# Side-chain changes in a minibinder against an amidase

The target is N-acetylmuramoyl-L-alanine amidase from Halobacteroidaceae, possibly a single domain of it.

Target sequence: MIAIWKGIVVHHSASPDVSANKIDRWHREKGWKGVGYHFVIRANGDIEPARNFESAGTHARGRNQNYIGICLTGDFTKHPPTPEQISSLIHLTKGIKSRWGAEKIEKHHKNCLGPMFPWDFFIQAV

Starting binder sequence: SRDERRIRELLRESERLLESGASAADLYLVLKRIRAVMQGLPDPRPEDIPDNIKRSSEPILRFIAGQWFRYIRDLIESGRLREAIEEVRRQQQ

The two are predicted to dock like this:
């Protein structure tokens, strides 16, 4: 297994706050191989490991092999993320950059996360 | 309603705290209280602040709290605060 991480892709679940295990169940019910993200950040800021950190994800076509997938629970087209979630995301992102030099930080696509996610602020903080 | 009046009071407090240059911890506590009212929970205490928030930098906490205060203000101004409270509580069931 080669853990060469170029970057991070940030997602939201587009749902209420739910556990990584619940997301795994939802994905399996859709016929997928379970949760595709490496980490889930809960509304209270807890970081739940999900997919094996050293395995490729199933969260972003074309980037699964080299990008860590981080999912915040919530729908940021409807409300902002919690301060706890942003604090945890920044901390986790800095740790990943420090450990693996994963310099690229991306959204799934430009319309992902929604307008209430403070993307520019997050990028400046990491 | 009582909940809506309480949230309006807390939002006014947030405005005073921002104007006075209060700490990000003070702003966070006000936000936590707003969220507790929406959830139908008791007021949180200062000692209940999570460790990851205690480790966050002041500018980050201040910015995010401000985003939430604007969100709550928008709910009030658009007449959607009661609906948001009801939805939050429905999701807890």
């Amino acid at each position: 297994m080669i853990a060469i991480w170029k970057g991070i892709v940030v997602h939201h679940s587009a749902s209420p706050d739910v556990s990584a295990n619940k997301i795994d169940r939802w994905h399996r019910e859709k016929g997928w191989k379970g949760v595709g993200y490496h980490f889930v950040i809960r509304a209270n800021g807890d970081i739940e490991p999900a997919r094996n950190f050293e395995s490729a994800g199933t969260h972003a076509r074309g980037r699964n092999q080299n990008y860590i997938g981080i999912c915040l629970t919530g729908d940021f087209t409807k409300h902002p993320p919690t301060p706890e979630q942003i604090s945890s995301l920044i901390h986790l992102t800095k740790g990943i950059k420090s450990r693996w030099g994963a310099e690229k930080i991306e959204k799934h696509h430009k319309n992902c996360l929604g307008p209430m996610f403070p993307w520019d602020f997050f990028i400046q903080a990491v | 309603s009582r909940d809506e009046r309480r949230i309006r009071e807390l939002l006014r407090e947030s405005e005073r705290l921002l104007e006075s240059g209060a700490s990000a911890a003070d702003l966070y506590l006000v936000l936590k209280r707003i969220r507790a009212v929406m959830q139908g929970l008791p007021d949180p205490r200062p000692e209940d602040i999570p460790d990851n928030i205690k480790r966050s930098s002041e500018p980050i906490l201040r910015f995010i709290a401000g985003q939430w205060f604007r969100y709550i203000r928008d709910l009030i101004e658009s007449g959607r605060l009661r609906e948001a409270i009801e939805e939050v509580r429905r999701q807890q069931q």

All structures and binding outcomes here are computed predictions, not experimental measurements.

1. The Ser56→Asn, Phe63→Leu variant receives a predicted verdict of detrimental. In the starting binder, loop residue Ser56 hydrogen-bonds to target Ser87, and Phe63 in helix 4 rests against target Pro118 and Phe121. Asparagine changes the reach of the polar group, and leucine removes an aromatic face. The variant cannot be placed reliably on the target, and either mutation could be responsible. The starting design stays.

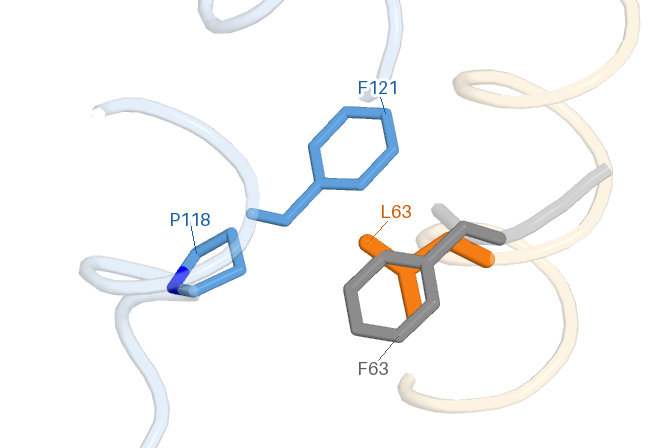
Phe63→Leu beside target Pro118 and Phe121, with the old side chain gray, the new one orange and target residues blue. Dashes in these pictures mark polar contacts in a single prediction; the text goes by what most predictions agree on, which may be fewer bonds.

2. There is reason to expect that Gln91→Arg makes binding much weaker. Gln91, in binder helix 5, lies against target Pro16, whereas the arginine variant has no dependable bound arrangement. A longer, charged side chain may be poorly suited to this proline, and the glutamine is kept.

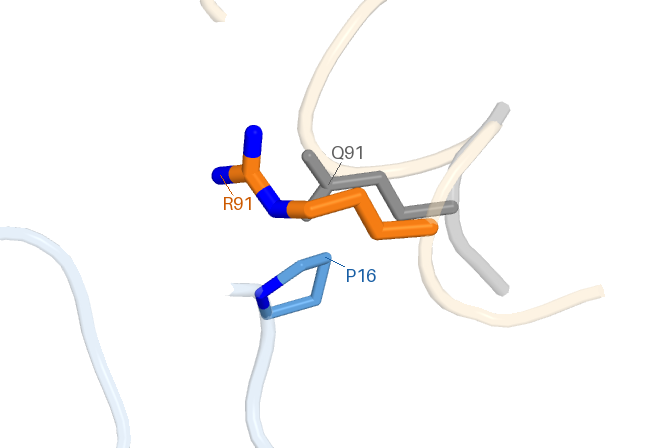
Gln91→Arg near target Pro16, with the variant laid onto the earlier design's pose.

3. If Ala65→Val and Gln67→Met are engineered into binder helix 4, the target is predicted to find it a tighter partner. Ala65 has no consistent contact, while valine just reaches target Pro83. Gln67 only grazes target Pro80, Met116 and Pro118, while methionine settles against Pro118. Added nonpolar surface plausibly suits these prolines, though neither mutation can be credited separately. Binder Lys32 loses its salt bridge to target Glu84, yet this becomes the best design so far.

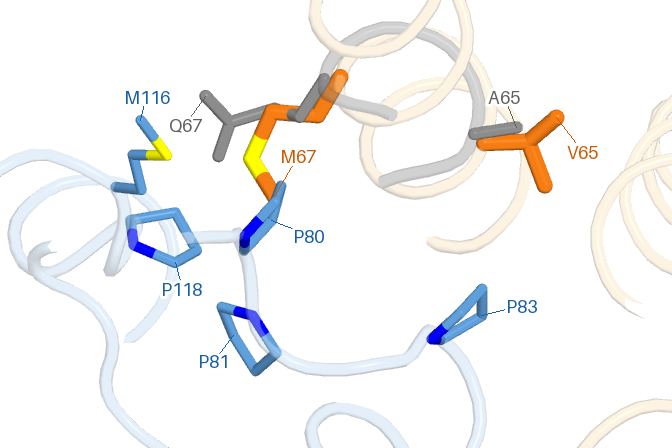
Gln67→Met and Ala65→Val with target Pro80, Pro81, Pro83, Met116 and Pro118.

4. If Tyr28→Arg and Ile64→Trp are applied to the binder, predicted binding goes down sharply. Tyr28 in helix 2 lies against target Pro83 and Glu84 and hydrogen-bonds to the latter; Ile64 in helix 4 meets target Pro83, Ile86 and Phe121. No reliable complex emerges for the variant. Losing the tyrosine ring or crowding the interface with tryptophan could explain this, and neither mutation is kept.

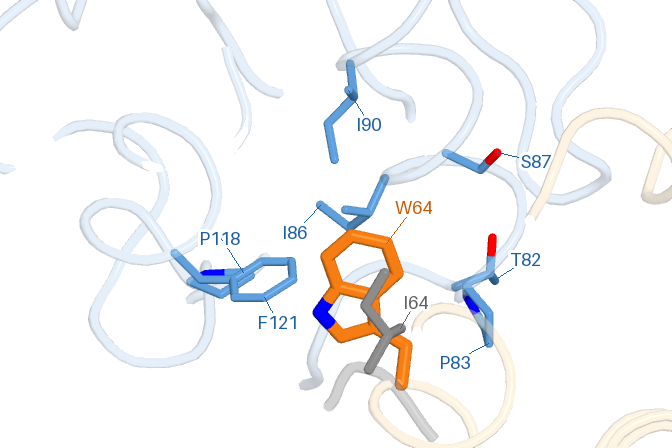
Ile64→Trp among target residues including Pro83, Ile86 and Phe121.

5. For the Ile64→Tyr, Gln91→Glu variant, the computed verdict is strongly detrimental. The binder's isoleucine on target Pro83, Ile86 and Phe121 gives way to a large ring, and its glutamine on target Pro16 to an acid. The binding geometry becomes uncertain. Crowding is again plausible, but position 91 has already proved sensitive by itself. Both mutations are dropped.

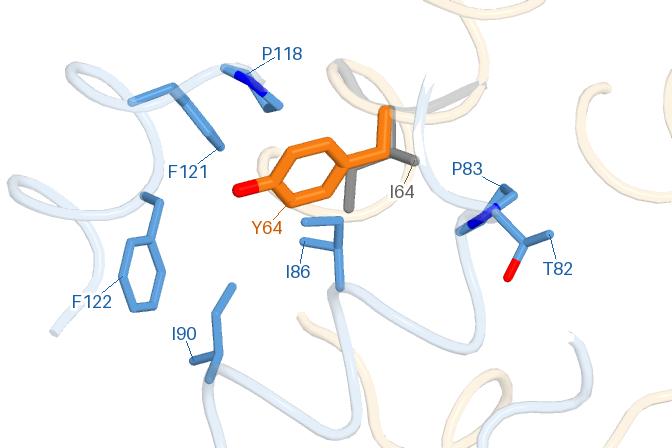
Ile64→Tyr among target residues including Pro83, Ile86 and Phe121.

6. Asn52→Ile can be expected to make binding stronger. Asn52, in binder helix 3, hydrogen-bonds to target Ser88 and the backbone of Glu84, and through its own backbone to target Ser87. Isoleucine replaces these bonds with close packing against Glu84, Ser87, Ser88 and His91 of the target. Exposed hydrogen bonds compete with water, so covering this stretch of helix with a well-fitting branched side chain may be worth more. This is now the best design so far.

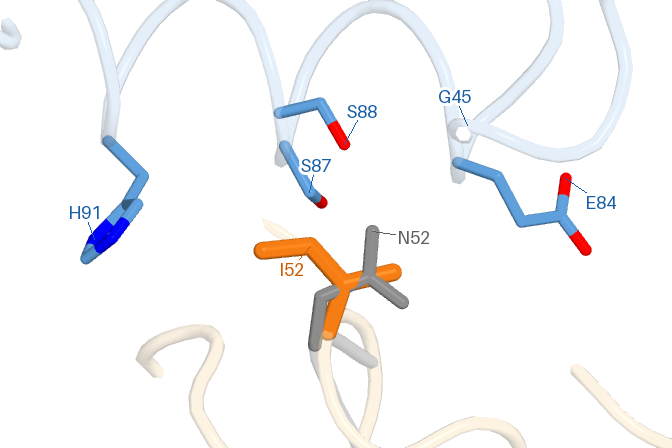
Asn52→Ile with target Gly45, Glu84, Ser87, Ser88 and His91.

7. With Gln39→Arg built into binder helix 2, the target is expected to find a much looser partner. Neither glutamine nor arginine makes a lasting contact with the target, so the contacts do not explain the result. Gln39 stays.

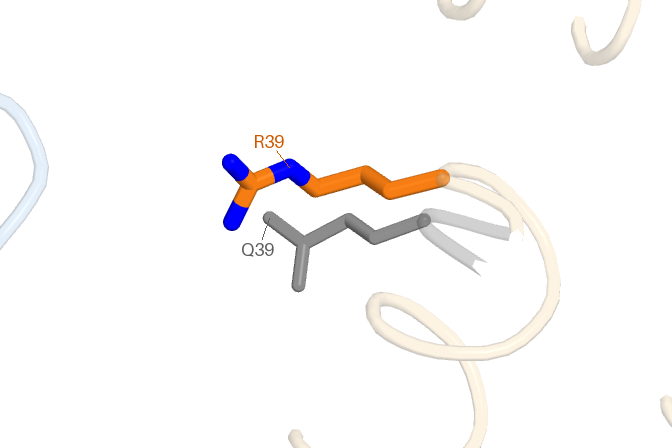
Gln39→Arg, with no target residue close enough to be drawn.

8. When Tyr28→Asn and Trp68→Glu are applied, modelled binding falls steeply. Trp68, in binder helix 4, spreads over target Pro80, Pro81, Thr82 and Pro83 and hydrogen-bonds to the Pro81 backbone, while binder Tyr28 covers target Pro83 and Glu84. The variant finds no trustworthy placement. Aromatic faces stack well on proline rings, and smaller polar groups probably cannot replace them, although the two losses are not separated. Both rings are retained.

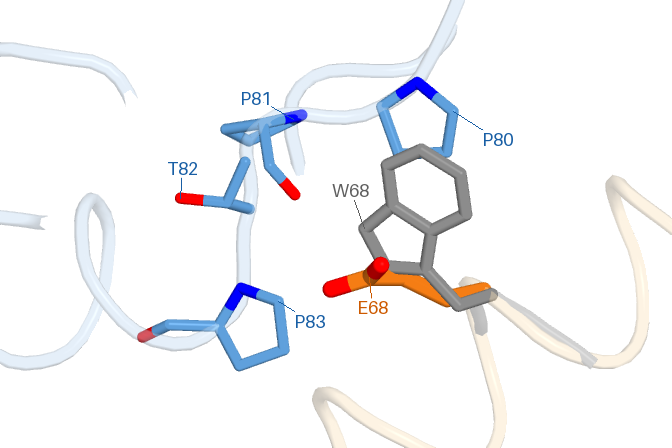
Trp68→Glu near target Pro80, Pro81, Thr82 and Pro83, with the variant laid onto the earlier design's pose.

9. The Arg35→Gln, Phe63→Ile variant is predicted to be detrimental. Arg35 in binder helix 2 touches target Thr82 and forms a salt bridge with target Glu84; the shorter, neutral glutamine holds neither. Binder Ile63 still meets target Phe121 but loses Pro118. Binder Lys32 regains its salt bridge to Glu84, apparently without making up for these losses, and the variant is set aside.

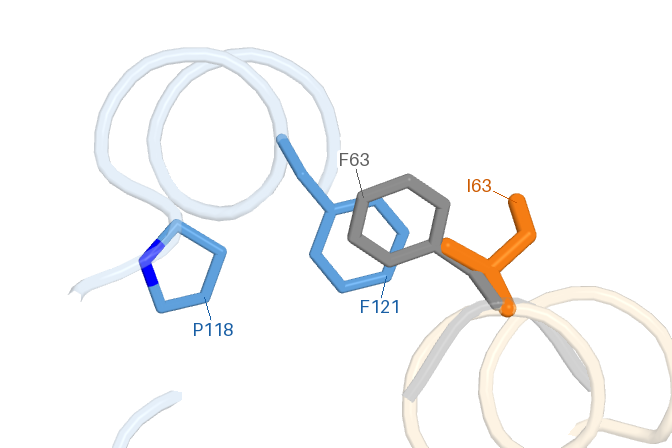
Phe63→Ile beside target Pro118 and Phe121.

10. The expectation for Leu61→Met is much weaker binding. Leu61 in binder helix 4 only brushes target Pro83, and methionine makes fuller contact with it, but binder Ile52 loses touch with target Glu84. The longer chain may shift how the binder sits, though these small changes hardly account for so large an effect. Leu61 is kept.

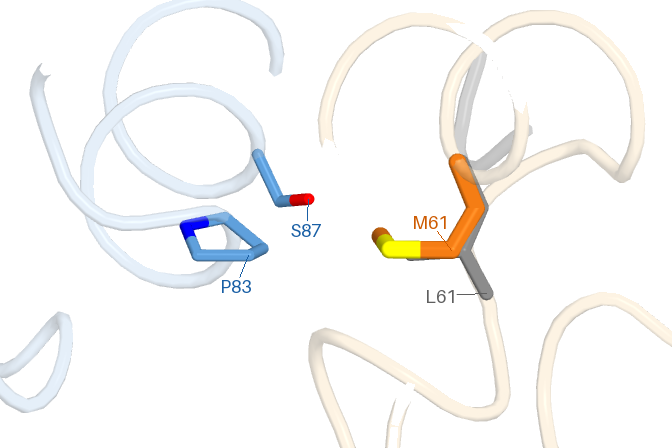
Leu61→Met with target Pro83 and Ser87.

11. If Arg35→Tyr and Gln91→His are introduced, the target is predicted to find the binder a far looser partner. Tyrosine lacks the charge that pairs binder Arg35 with target Glu84, and histidine puts a rigid ring where binder Gln91 meets target Pro16. The variant has no well-defined position on the target. Either change could be the cause, and neither is adopted.

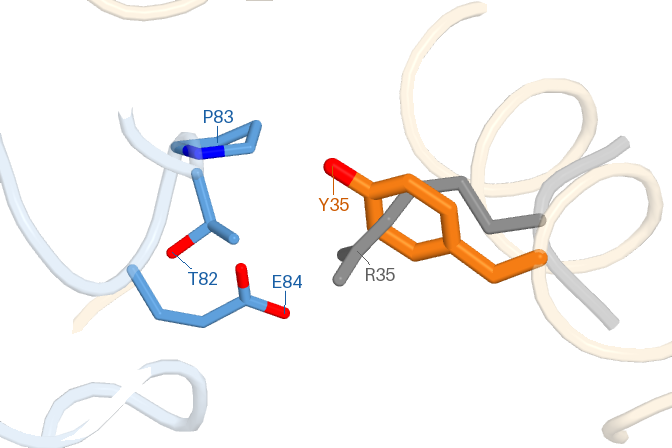
Arg35→Tyr with target Thr82, Pro83 and Glu84.

12. With Ile52→Phe and Ile60→Ala applied, computed binding drops greatly. Binder Ile52 fits against target Glu84, Ser87, Ser88 and His91, and Ile60 in helix 4 against target Ile90 and Phe121. No convincing complex remains. The ring may be too bulky at the first site, or alanine too short to cover the hydrophobic pair at the second. Both isoleucines stay.

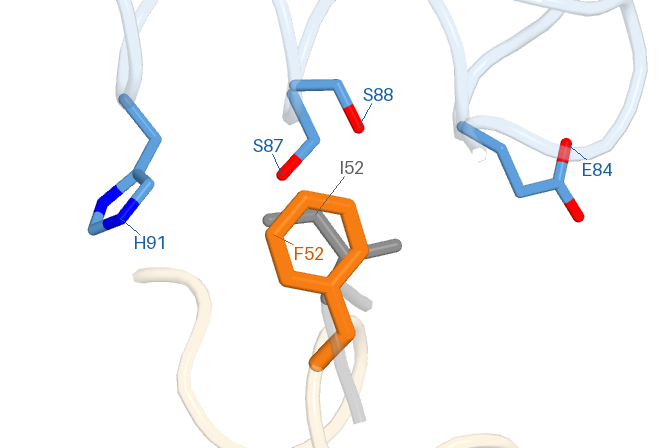
Ile52→Phe with target Glu84, Ser87, Ser88 and His91.

13. For the Ile60→Val, Phe63→Leu variant, the modelled verdict is detrimental. Both smaller binder side chains keep their target partners: Ile90 and Phe121 for valine, Pro118 and Phe121 for leucine. Elsewhere, binder Met67 gains target Met116, while binder Trp68 loses target Thr82. The same partners are probably covered less fully, and the variant is not carried forward.

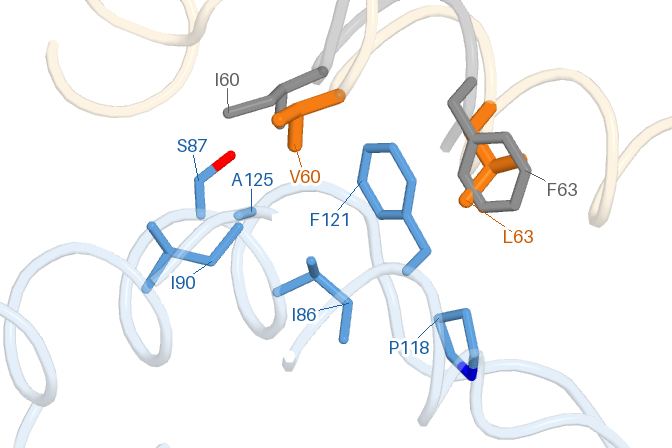
Ile60→Val and Phe63→Leu with target residues including Ile90, Pro118 and Phe121.

14. There is reason to expect that Ile64→Ala with Gly66→Ile strengthens binding. Alanine keeps the isoleucine's contacts with target Pro83 and Ile86, and binder Val65 now sits firmly on Pro83, although binder Ile52 loses target His91. Position 66 has no stable target contact before or after. A smaller residue at 64 may let helix 4 settle closer, and replacing a flexible glycine may steady that helix, but the two effects are not isolated. The variant becomes the best design so far.

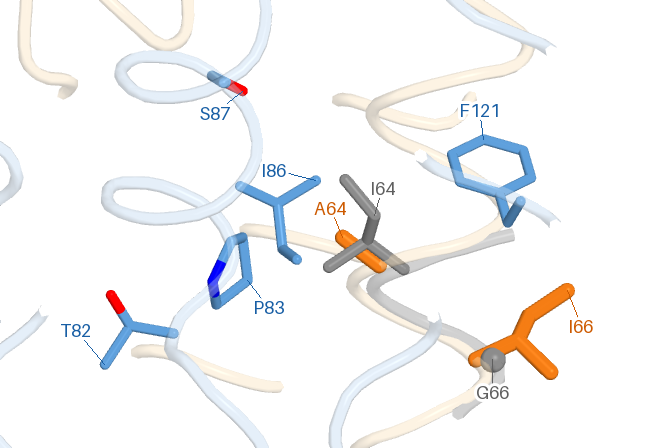
Ile64→Ala and Gly66→Ile with target Thr82, Pro83, Ile86, Ser87 and Phe121.

15. If Ile60→Leu is engineered into the binder, the target is expected to find it a looser partner. Leucine keeps target Ile90 and Phe121 and adds Ser87. However, binder Tyr28 and Val65 lose their packing against target Pro83, and binder Ala64 loses target Ile86. Since the two side chains are isomers, the different branching probably nudges neighboring residues out of place. Ile60 is retained.

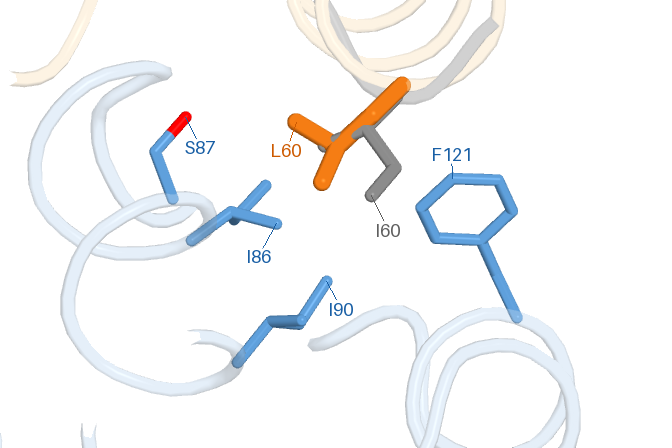
Ile60→Leu with target Ile86, Ser87, Ile90 and Phe121.

16. If Ile52→Leu and Ile53→Val are applied to binder helix 3, predicted binding goes down a long way. Leucine abandons target Glu84, Ser87 and Ser88 for target Gly45. Valine keeps Glu84 but no longer reaches target Pro83, and binder Arg35 loses its salt bridge to Glu84. These conservative mutations together appear to loosen the hold around Glu84, and both are discarded.

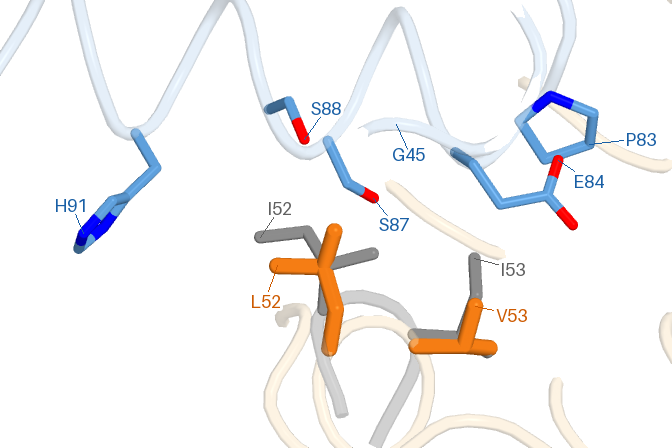
Ile52→Leu and Ile53→Val with target Gly45, Pro83, Glu84, Ser87, Ser88 and His91.

17. The Leu31→Phe, Ile52→Met variant has a predicted verdict of detrimental. Position 31 in binder helix 2 meets target Pro83 with either side chain. Methionine keeps target Glu84 but trades Ser87 and Ser88 for Gly45. Binder Lys32 replaces Arg35 in the Glu84 salt bridge, binder Ile53 loses Pro83, and binder Tyr71 loses its hydrogen bond to the backbone of target Lys78. The drift at 52 resembles leucine's and may contribute, as may the larger ring at 31. Neither mutation is kept.

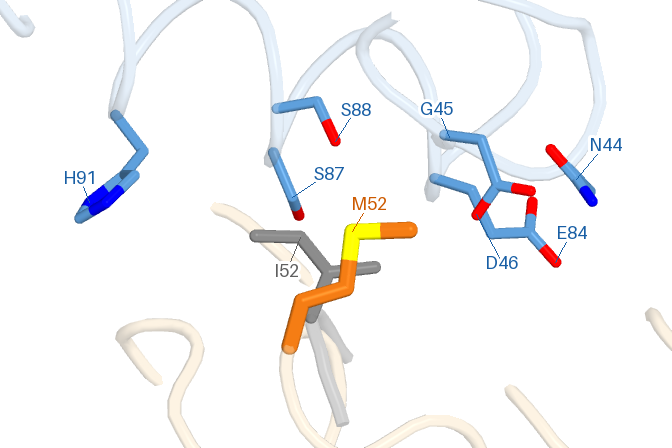
Ile52→Met with target residues including Gly45, Glu84, Ser87 and Ser88.

The best design overall is variant 14, which carries Asn52→Ile, Ile64→Ala, Ala65→Val, Gly66→Ile and Gln67→Met. It is predicted to bind far better than the starting design, with a confidently modelled interface.

Final binder sequence: SRDERRIRELLRESERLLESGASAADLYLVLKRIRAVMQGLPDPRPEDIPDIIKRSSEPILRFAVIMWFRYIRDLIESGRLREAIEEVRRQQQ

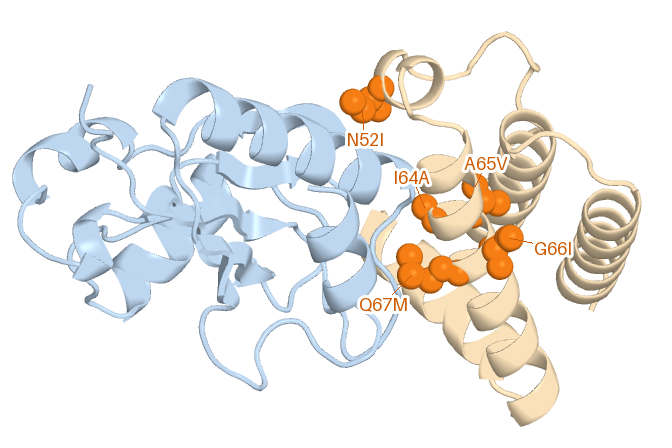
The whole final complex, with the target pale blue, the binder pale orange and side chains that differ from the start as orange spheres.

The predictions favor a binder that covers the target's proline-rich stretch and adjoining helix with closely fitted nonpolar side chains. Target Pro83 is central, surrounded by binder Tyr28, Leu31, Ile53, Ala64, Val65 and Trp68. Aromatic rings appear well suited to binder positions 68 and 71, along the target loop from Lys78 to Thr82, and to 63, against target Pro118 and Phe121, with a nonpolar methionine alongside at 67. Isoleucine is the favored shape at 60, on target Ile90 and Phe121, and at 52, on target Glu84, Ser87 and Ser88. A small residue at 64 works in combination with isoleucine at 66.

The favored polar contacts are binder Arg35 and Tyr28 with target Glu84, binder Ser56 with target Ser87, and binder Trp68 and Tyr71 with the target backbone. Neutral glutamine is preferred at binder position 91, against target Pro16.

The predictions argue against arginine at binder positions 39 and 91, methionine at 61 and leucine at 60, each tested alone. On the less certain evidence of paired mutations, they also disfavor large rings at 64, replacing Ile52, removing the charge at 35, and losing the aromatic side chains at 28, 63 or 68.